Designing a nanobody against a phage ABA sandwich domain-containing protein

The target is a phage ABA sandwich domain-containing protein from a marine sediment metagenome.

Target sequence: MTSEQIARVRSEVEFSIKCEKEDIPIEGNVWAMGGNADDDLAAEALVRSGLESGNPWAWCCVKVTAKWRELEASDYLGACTYESEAEFYAEGGYFQDMQSEALATLLDLIENVQI

Starting nanobody, numbered sequentially rather than by an antibody scheme: QVQLQESGGGLVQAGGSLRLSCTASGRGFSLYTMGWFRQAPGKDREFVAAITGNDGRTDNAGSVKGRFTISRDNAKNTVYLQMNSLKPEDTAVYYCAAVRAFGKFDADYYDYWGQGTQVTVSS

The predicted pose of the binder on its target:
């Protein structure tokens, strides 16, 4: 792709987010900040409580999709724990890195379908 | 896809120090949780330490807490294990592993593995 083609995609691309069900078990797979075993067990209990109370962001596989015209590519991050979707959008978190990765995959896809 | 390459293993006397490095190929390094695992002869592979991607949360196995420090340099696609106050019991092959995840996992959930680097601690 030329520099102009890439700039066009970057200016037109749209992103969307979905939290999907996480099939990885909670036990042994949740960290507290600065964690140790006791803090990890407490964090697991909070994750289970959030999920049981109907918050799907409490334990999810997050999917970020980059879409350009009829083409799309996604990036995934497993075993996420958030209080809400808004927390995931926060500056300096994983969202921006996932956008960059989804876009990079989309650009690869666009390159592979060009003649 | 990521490929992992460990380095920095070797022979060291008890009480000594080593620093292991693991360099990742490919993009998206900041999205990977990186882990160190080890396997001694005749034993199951065990968790040593892990560090999350862009937020840098760390955890250590109880047997190495206070002696080993995991760190990462996302600009160099590299994770480190600083091993201090080494004991003969630390003798093992050390493996770097990676998973696209927000937190730490048991070894079964890591998708990518290095070939391992031998650490031998003499008494």
């Amino acid at each position: 792709m030329t520099s102009e083609q890439i700039a066009r995609v970057r200016s037109e691309v749209e992103f969307s987010i979905k939290c999907e069900k996480e099939d990885i078990p909670i036990e042994g797979n949740v960290w507290a900040m600065g964690g140790n075993a006791d803090d990890d067990l407490a964090a697991e209990a909070l994750v289970r409580s959030g999920l049981e109370s109907g918050n799907p962001w409490a334990w999810c596989c997050v999917k970020v999709t980059a879409k350009w015209r009829e083409l799309e590519a996604s990036d995934y991050l497993g075993a996420c724990t958030y209080e809400s979707e808004a927390e995931f959008y926060a500056e300096g978190g994983y969202f921006q890195d996932m956008q960059s990765e989804a876009l990079a995959t989309l650009l690869d896809l666009i390159e592979n379908v060009q003649i | 896809q990521v490929q992992l390459q460990e380095s920095g293993g070797g022979l060291v006397q008890a009480g000594g120090s080593l620093r292991l490095s693991c360099t990742a190929s490919g993009r998206g390094f900041s999205l990977y949780t990186m882990g160190w695992f080890r396997q001694a002869p005749g034993k199951d592979r065990e968790f040593v330490a892990a560090i999350t991607g862009n937020d840098g949360r760390t955890d250590n196995a109880g047997s190495v807490k206070g002696r080993f420090t995991i760190s990462r340099d996302n600009a160099k696609n590299t994770v480190y294990l600083q091993m201090n106050s080494l004991k003969p019991e630390d003798t093992a092959v050390y493996y770097c592993a990676a998973v696209r995840a927000f937190g730490k996992f048991d070894a079964d959930y890591y998708d990518y593995w290095g070939q391992g680097t031998q650490v031998t601690v003499s008494s």

All structures and binding effects here are computed predictions, not measurements.

1. What does Gly103Gln in the binder's CDR3 do to the starting design? Result: The modelled interface improves. Glycine only grazes the target's Trp31, whereas glutamine hydrogen-bonds to Thr81 and the backbones of Trp31 and Ala79, and rests against Trp59 and Ala79. These gains apparently outweigh two lost links, from binder Lys104 to target Asp40 and from binder Asp106 to target Asn29. This variant becomes the reference, the best design so far.

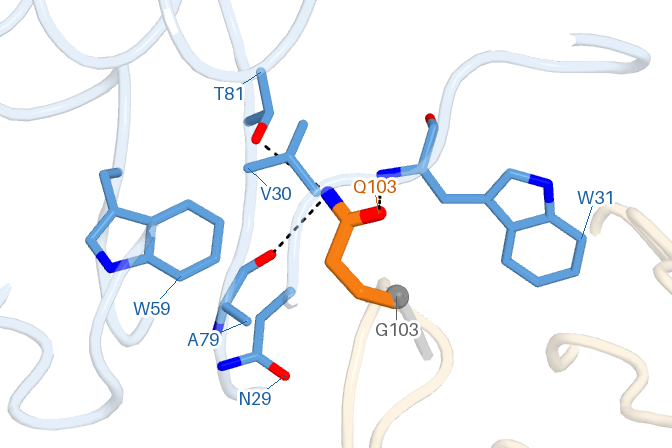
Gly103Gln near target Trp31, Trp59, Ala79 and Thr81, with the old side chain gray, the new one orange and target residues blue. Throughout, dashed lines are the polar contacts of just the one model drawn; the discussion ignores those that don't recur across predictions.

2. How does Gln103Arg fare at the same position? Result: It is predicted to bind more weakly. Arginine keeps most of glutamine's contacts but loses the hydrogen bond to the target's Trp31 backbone. A neutral amide, able to both donate and accept hydrogen bonds, may fit here better than a longer, charged group. Gln103 stays.

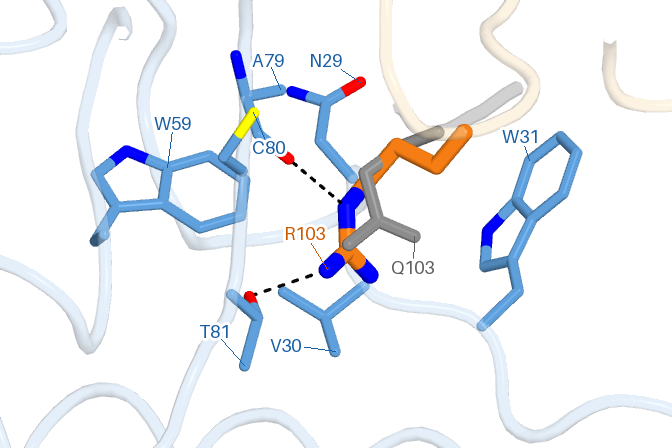
Gln103Arg near target Trp31, Trp59, Ala79 and Thr81.

3. What follows from Asp55Tyr in CDR2? Result: The variant underperforms in silico. Aspartate both touches and hydrogen-bonds to the target's Tyr94. Tyrosine lies against Gly93 and Tyr94 without that bond, which suggests that the polar link is worth more than added surface. Asp55 stays.

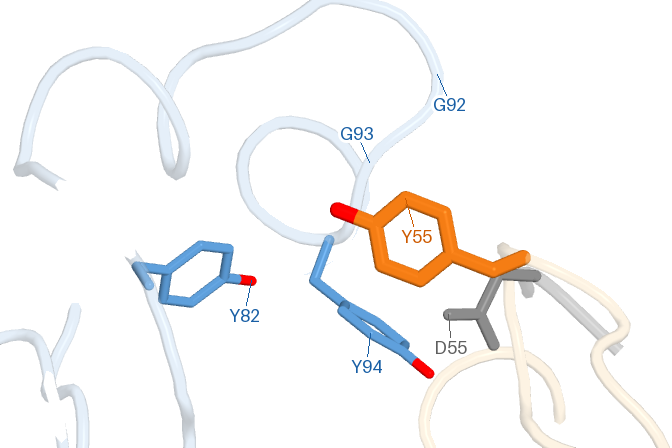
Asp55Tyr beside target Gly93 and Tyr94.

4. What if CDR3 takes Arg100Lys and Phe102Tyr together? Result: The pair is predicted to boost binding. Lysine keeps the salt bridge to target Asp75 but gives up a hydrogen bond to the Tyr76 backbone. Tyrosine, like phenylalanine, sits against target Cys80, Tyr82 and Tyr94, though no longer Thr81. Both positions retain their backbone hydrogen bonds to target Gly78. The contacts do not explain the gain, and both replacements enter the reference.

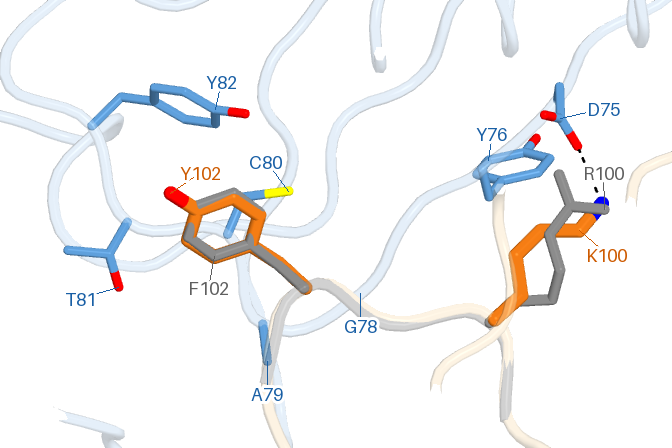
Arg100Lys and Phe102Tyr near target Asp75, Tyr76, Gly78, Cys80 and Tyr82.

5. How does Arg57Ile in CDR2 work alongside the reversal Tyr102Phe? Result: The modelled interface deteriorates. Isoleucine touches target Met33 as arginine does, and phenylalanine reproduces tyrosine's contacts. The binder sheds a charge and a hydroxyl group, but the contacts do not reveal which matters. Neither replacement is kept.

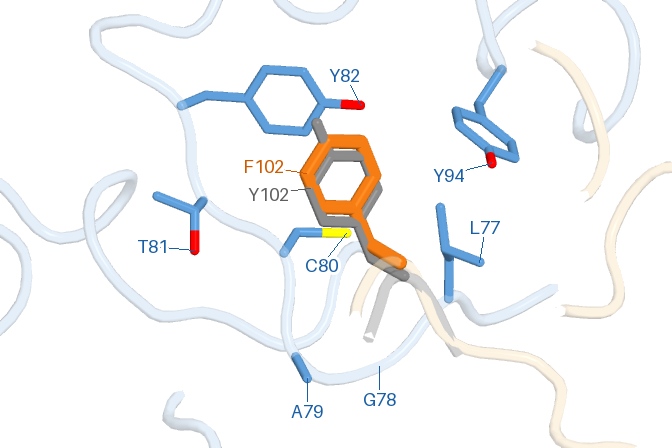
Tyr102Phe among target Gly78, Cys80, Tyr82 and Tyr94.

6. What comes of Ala101Thr with Tyr109Met, both in CDR3? Result: Predicted binding is about the same. Threonine meets target Gly78 just as alanine does, while methionine keeps tyrosine's contact with Ile24 but not Pro25. These positions seem to have some latitude. The reference stands.

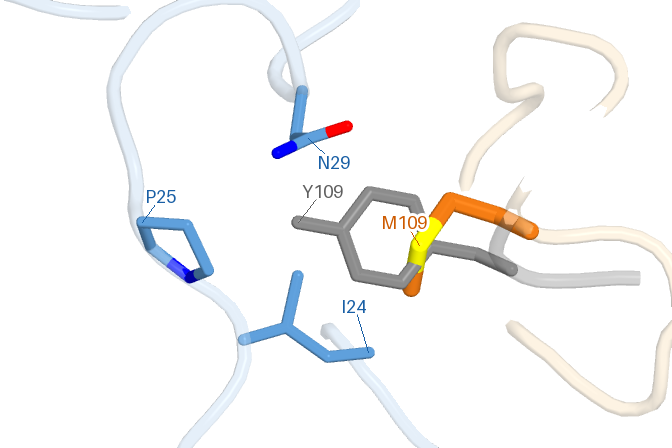
Tyr109Met near target Ile24, Pro25 and Asn29.

7. How does CDR2 respond to Ala50Leu and Arg57His? Result: The variant is predicted to bind much more weakly. Leucine retains alanine's contact with target Trp31, and histidine touches Trp31 as well as Met33. Meanwhile, binder Gln103 loses its hold on target Trp31 and Trp59, and binder Tyr102 leaves Tyr82. Crowding around Trp31 may be unsettling CDR3, although neither replacement can be blamed alone. Both are dropped.

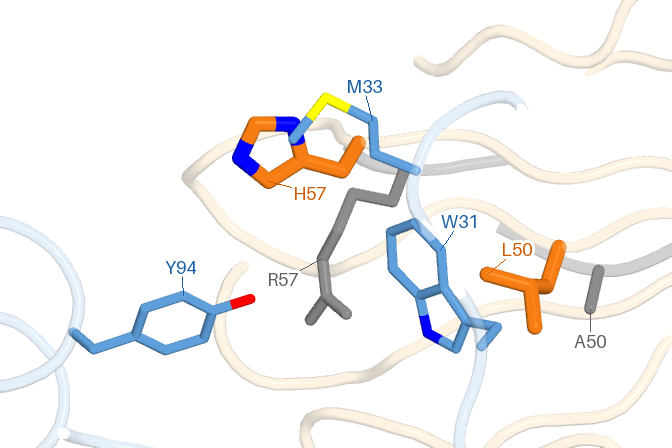
Ala50Leu and Arg57His near target Trp31 and Met33.

8. What is the effect of Asp59Trp in the binder's CDR2? Result: The modelled interface is essentially no better or worse. Tryptophan leans on target Trp31, as aspartate does, while binder Ala50 and Gln103 lose their links to that residue. Any benefit from the large ring may be offset by those losses. Asp59 stays.

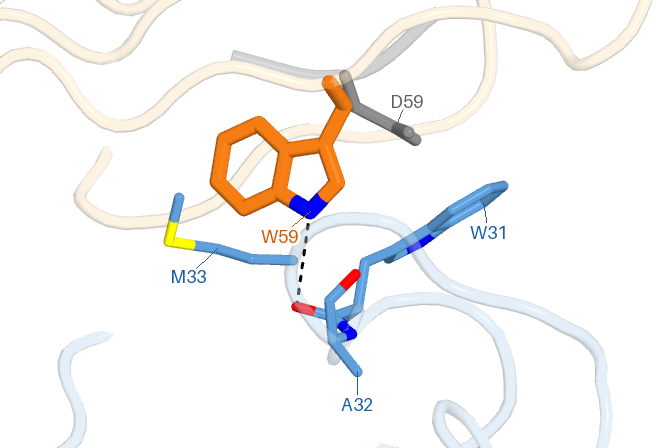
Asp59Trp near target Trp31, Ala32 and Met33.

9. What does Tyr102Asp do in CDR3? Result: It is predicted to diminish binding. Aspartate keeps the backbone bond to target Gly78 and still touches Cys80 and Tyr94, but no longer reaches Tyr82. It gains a hydrogen bond to Tyr94, while binder Asp55 loses its own. A small, charged group probably fills this aromatic patch less well than a ring. Tyr102 stays.

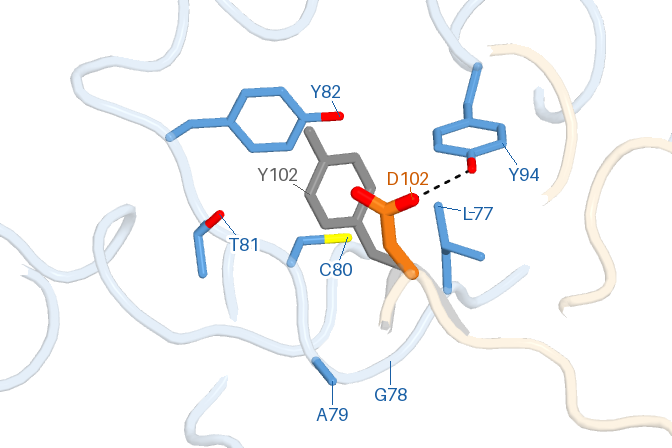
Tyr102Asp among target Gly78, Cys80, Tyr82 and Tyr94.

10. How does Arg27Lys in CDR1 combine with Lys100Ile in CDR3? Result: The modelled interface deteriorates sharply. Arg27 forms salt bridges with target Glu101 and Asp108, hydrogen-bonds to Thr105 and touches Ala104; lysine keeps only the Asp108 bridge. Ile100 trades the bridge to target Asp75 for contact with Leu77. Losing two charge pairs is a plausible cause, though their shares are unknown. The reference is unchanged.

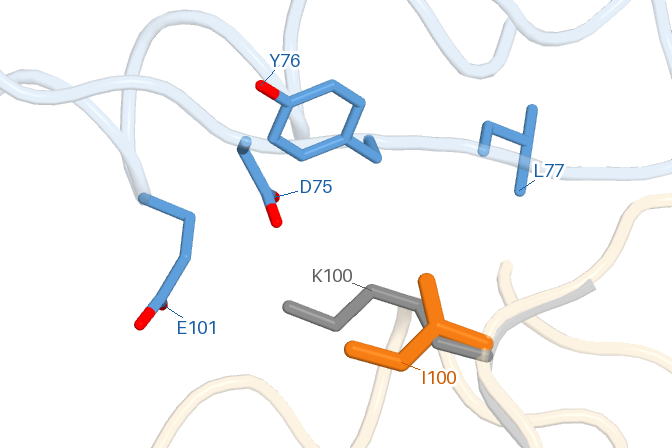
Lys100Ile near target Asp75, Tyr76 and Leu77.

11. What about Arg27Phe in CDR1 with Ala101Thr in CDR3? Result: The pair underperforms in silico. Phenylalanine finds no lasting contact, so arginine's whole network on the target's acidic helix disappears. Thr101 touches target Gly78 as alanine does. Since threonine also appears in the neutral variant 6, position 27 is the likelier cause. Neither replacement is adopted.

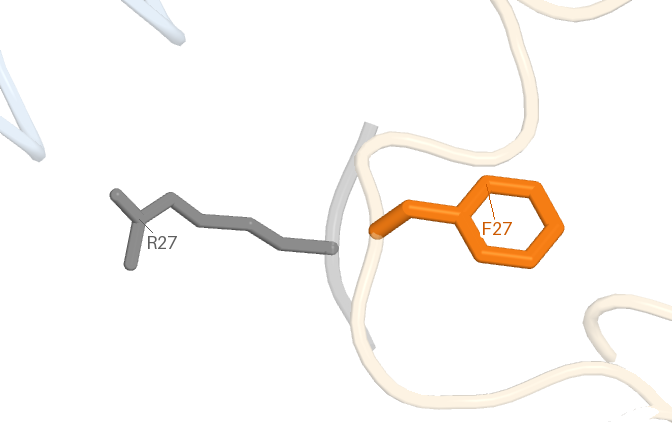
Arg27Phe, with the old binder laid onto the new pose and no target residue close enough to be drawn.

12. What happens with Tyr102Gly in CDR3? Result: Predicted binding is far weaker. The backbone bond to target Gly78 survives, but all packing from this position against Cys80, Tyr82 and Tyr94 vanishes. Together with the milder loss for aspartate, this suggests that the side chain must fill the space; glycine may also loosen the loop. Tyr102 remains.

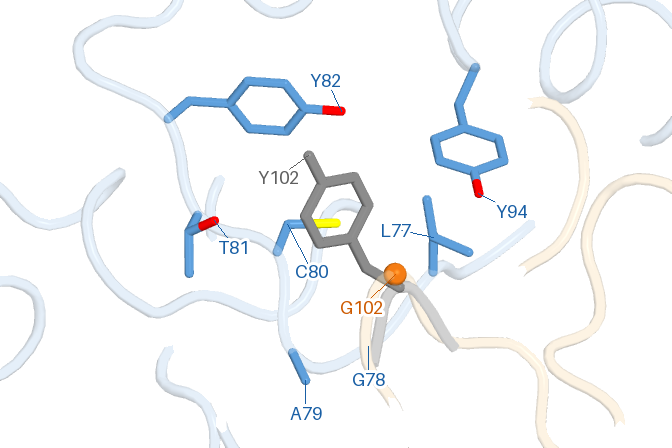
Tyr102Gly among target Gly78, Cys80, Tyr82 and Tyr94.

13. How do the CDR2 neighbors Asn54Phe and Asp55Glu perform? Result: They are predicted to diminish binding. Phenylalanine still lies against target Gly93 and Tyr94 but lacks asparagine's hydrogen bonds to those residues and Asp97. Glutamate loses aspartate's grip on Tyr94 and approaches the like-charged target Glu91. Lost bonds and repulsion could both contribute, and neither replacement is kept.

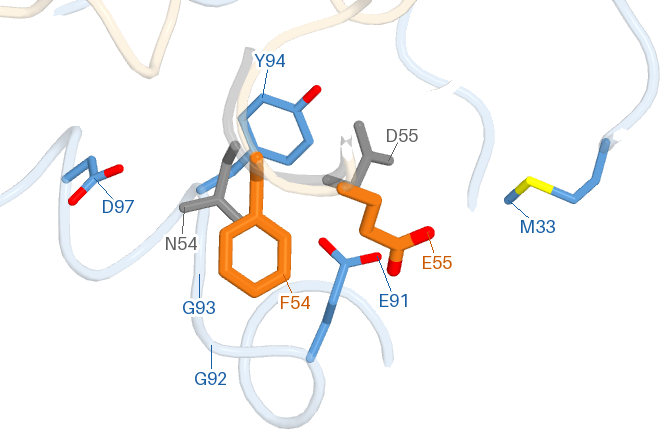
Asn54Phe and Asp55Glu near target Glu91, Gly93, Tyr94 and Asp97.

14. Where do Lys100His and Gln103Phe in CDR3 lead? Result: The variant underperforms in silico by a wide margin. Histidine, usually uncharged, bonds to the target's Tyr76 backbone but loses lysine's links to Asp75 and Gly78. Phenylalanine touches only Ala79 and cannot supply glutamine's hydrogen bonds. Two polar anchors go at once, which probably accounts for the size of the loss. The reference stands.

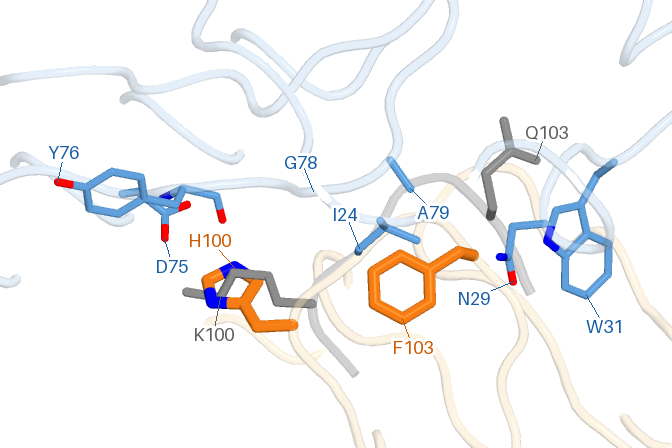
Lys100His and Gln103Phe near target Trp31, Asp75, Tyr76, Gly78 and Ala79.

15. What do Thr58Ser in CDR2 and Phe105Thr in CDR3 bring? Result: The variant is predicted to bind more tightly. Position 58 only brushes the target either way, and threonine at 105 merely skims Ile24, Asn29 and Ala79, where phenylalanine packs. Binder Asp106 regains its backbone bond to target Asn29 and binder Tyr102 reaches Leu77, though Gln103 loses some packing. The smaller side chain may let the loop settle, but neither replacement is tested alone. Both join the reference.

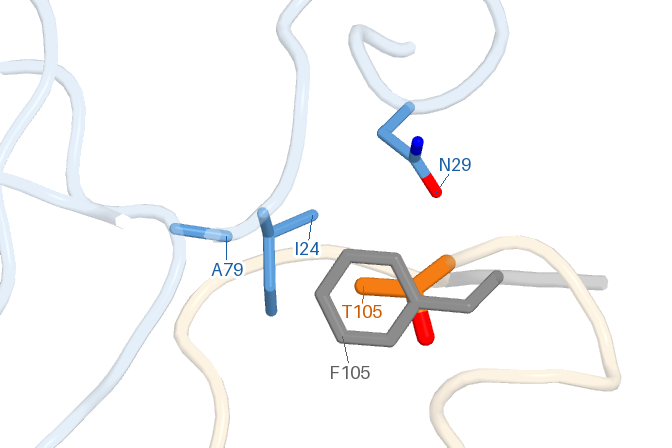
Phe105Thr near target Ile24, Asn29 and Ala79.

16. What is the outcome of Asn54Ile in CDR2 with Lys100Arg in CDR3? Result: Predicted binding hardly changes. Isoleucine packs against target Gly93, Tyr94 and Asp97 but forfeits the hydrogen bonds to the last two. Arginine keeps the Asp75 salt bridge and restores the bond to the target's Tyr76 backbone. The effects may be small or may cancel, and the reference stays.

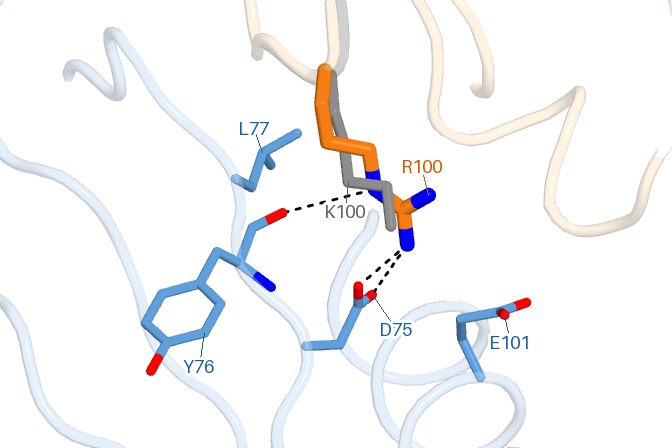
Lys100Arg near target Asp75, Tyr76 and Leu77.

The best design overall is variant 15, carrying Thr58Ser, Arg100Lys, Phe102Tyr, Gly103Gln and Phe105Thr. It far outperforms the starting design in silico, and its interface is predicted with confidence.

Final sequence: QVQLQESGGGLVQAGGSLRLSCTASGRGFSLYTMGWFRQAPGKDREFVAAITGNDGRSDNAGSVKGRFTISRDNAKNTVYLQMNSLKPEDTAVYYCAAVKAYQKTDADYYDYWGQGTQVTVSS

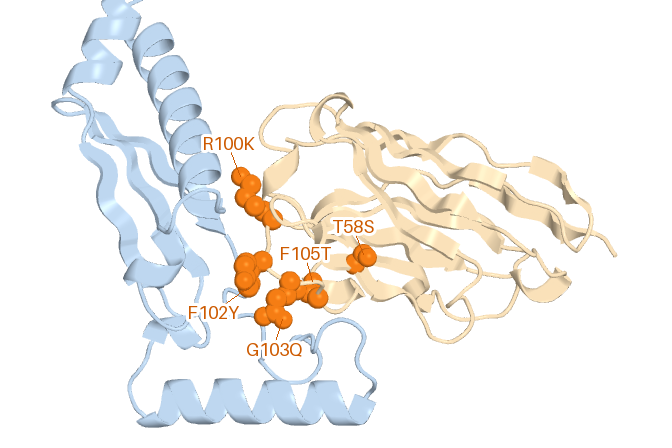
The final complex, with the target pale blue, the binder pale orange and side chains that differ from the start as orange spheres.

What does this target want from a binder? In CDR3, the predictions favor an aromatic ring at 102 against target Cys80, Tyr82 and Tyr94, and glutamine at 103 bonding to the backbones of target Trp31 and Ala79. They also favor short, polar Asp55 beside target Tyr94. Paired replacements point, less directly, to arginine at binder position 27 facing target Glu101 and Asp108, and to lysine or arginine at 100 facing target Asp75. Binder positions 101 and 109 appear tolerant, and 105 need not be bulky.

The predictions argue against shrinking binder position 102, removing the positive charges at 27 and 100, or giving up the hydrogen bonds at 55 and 103 for larger side chains. Extra bulk around the target's Trp31 brings no computed gain and may disturb CDR3.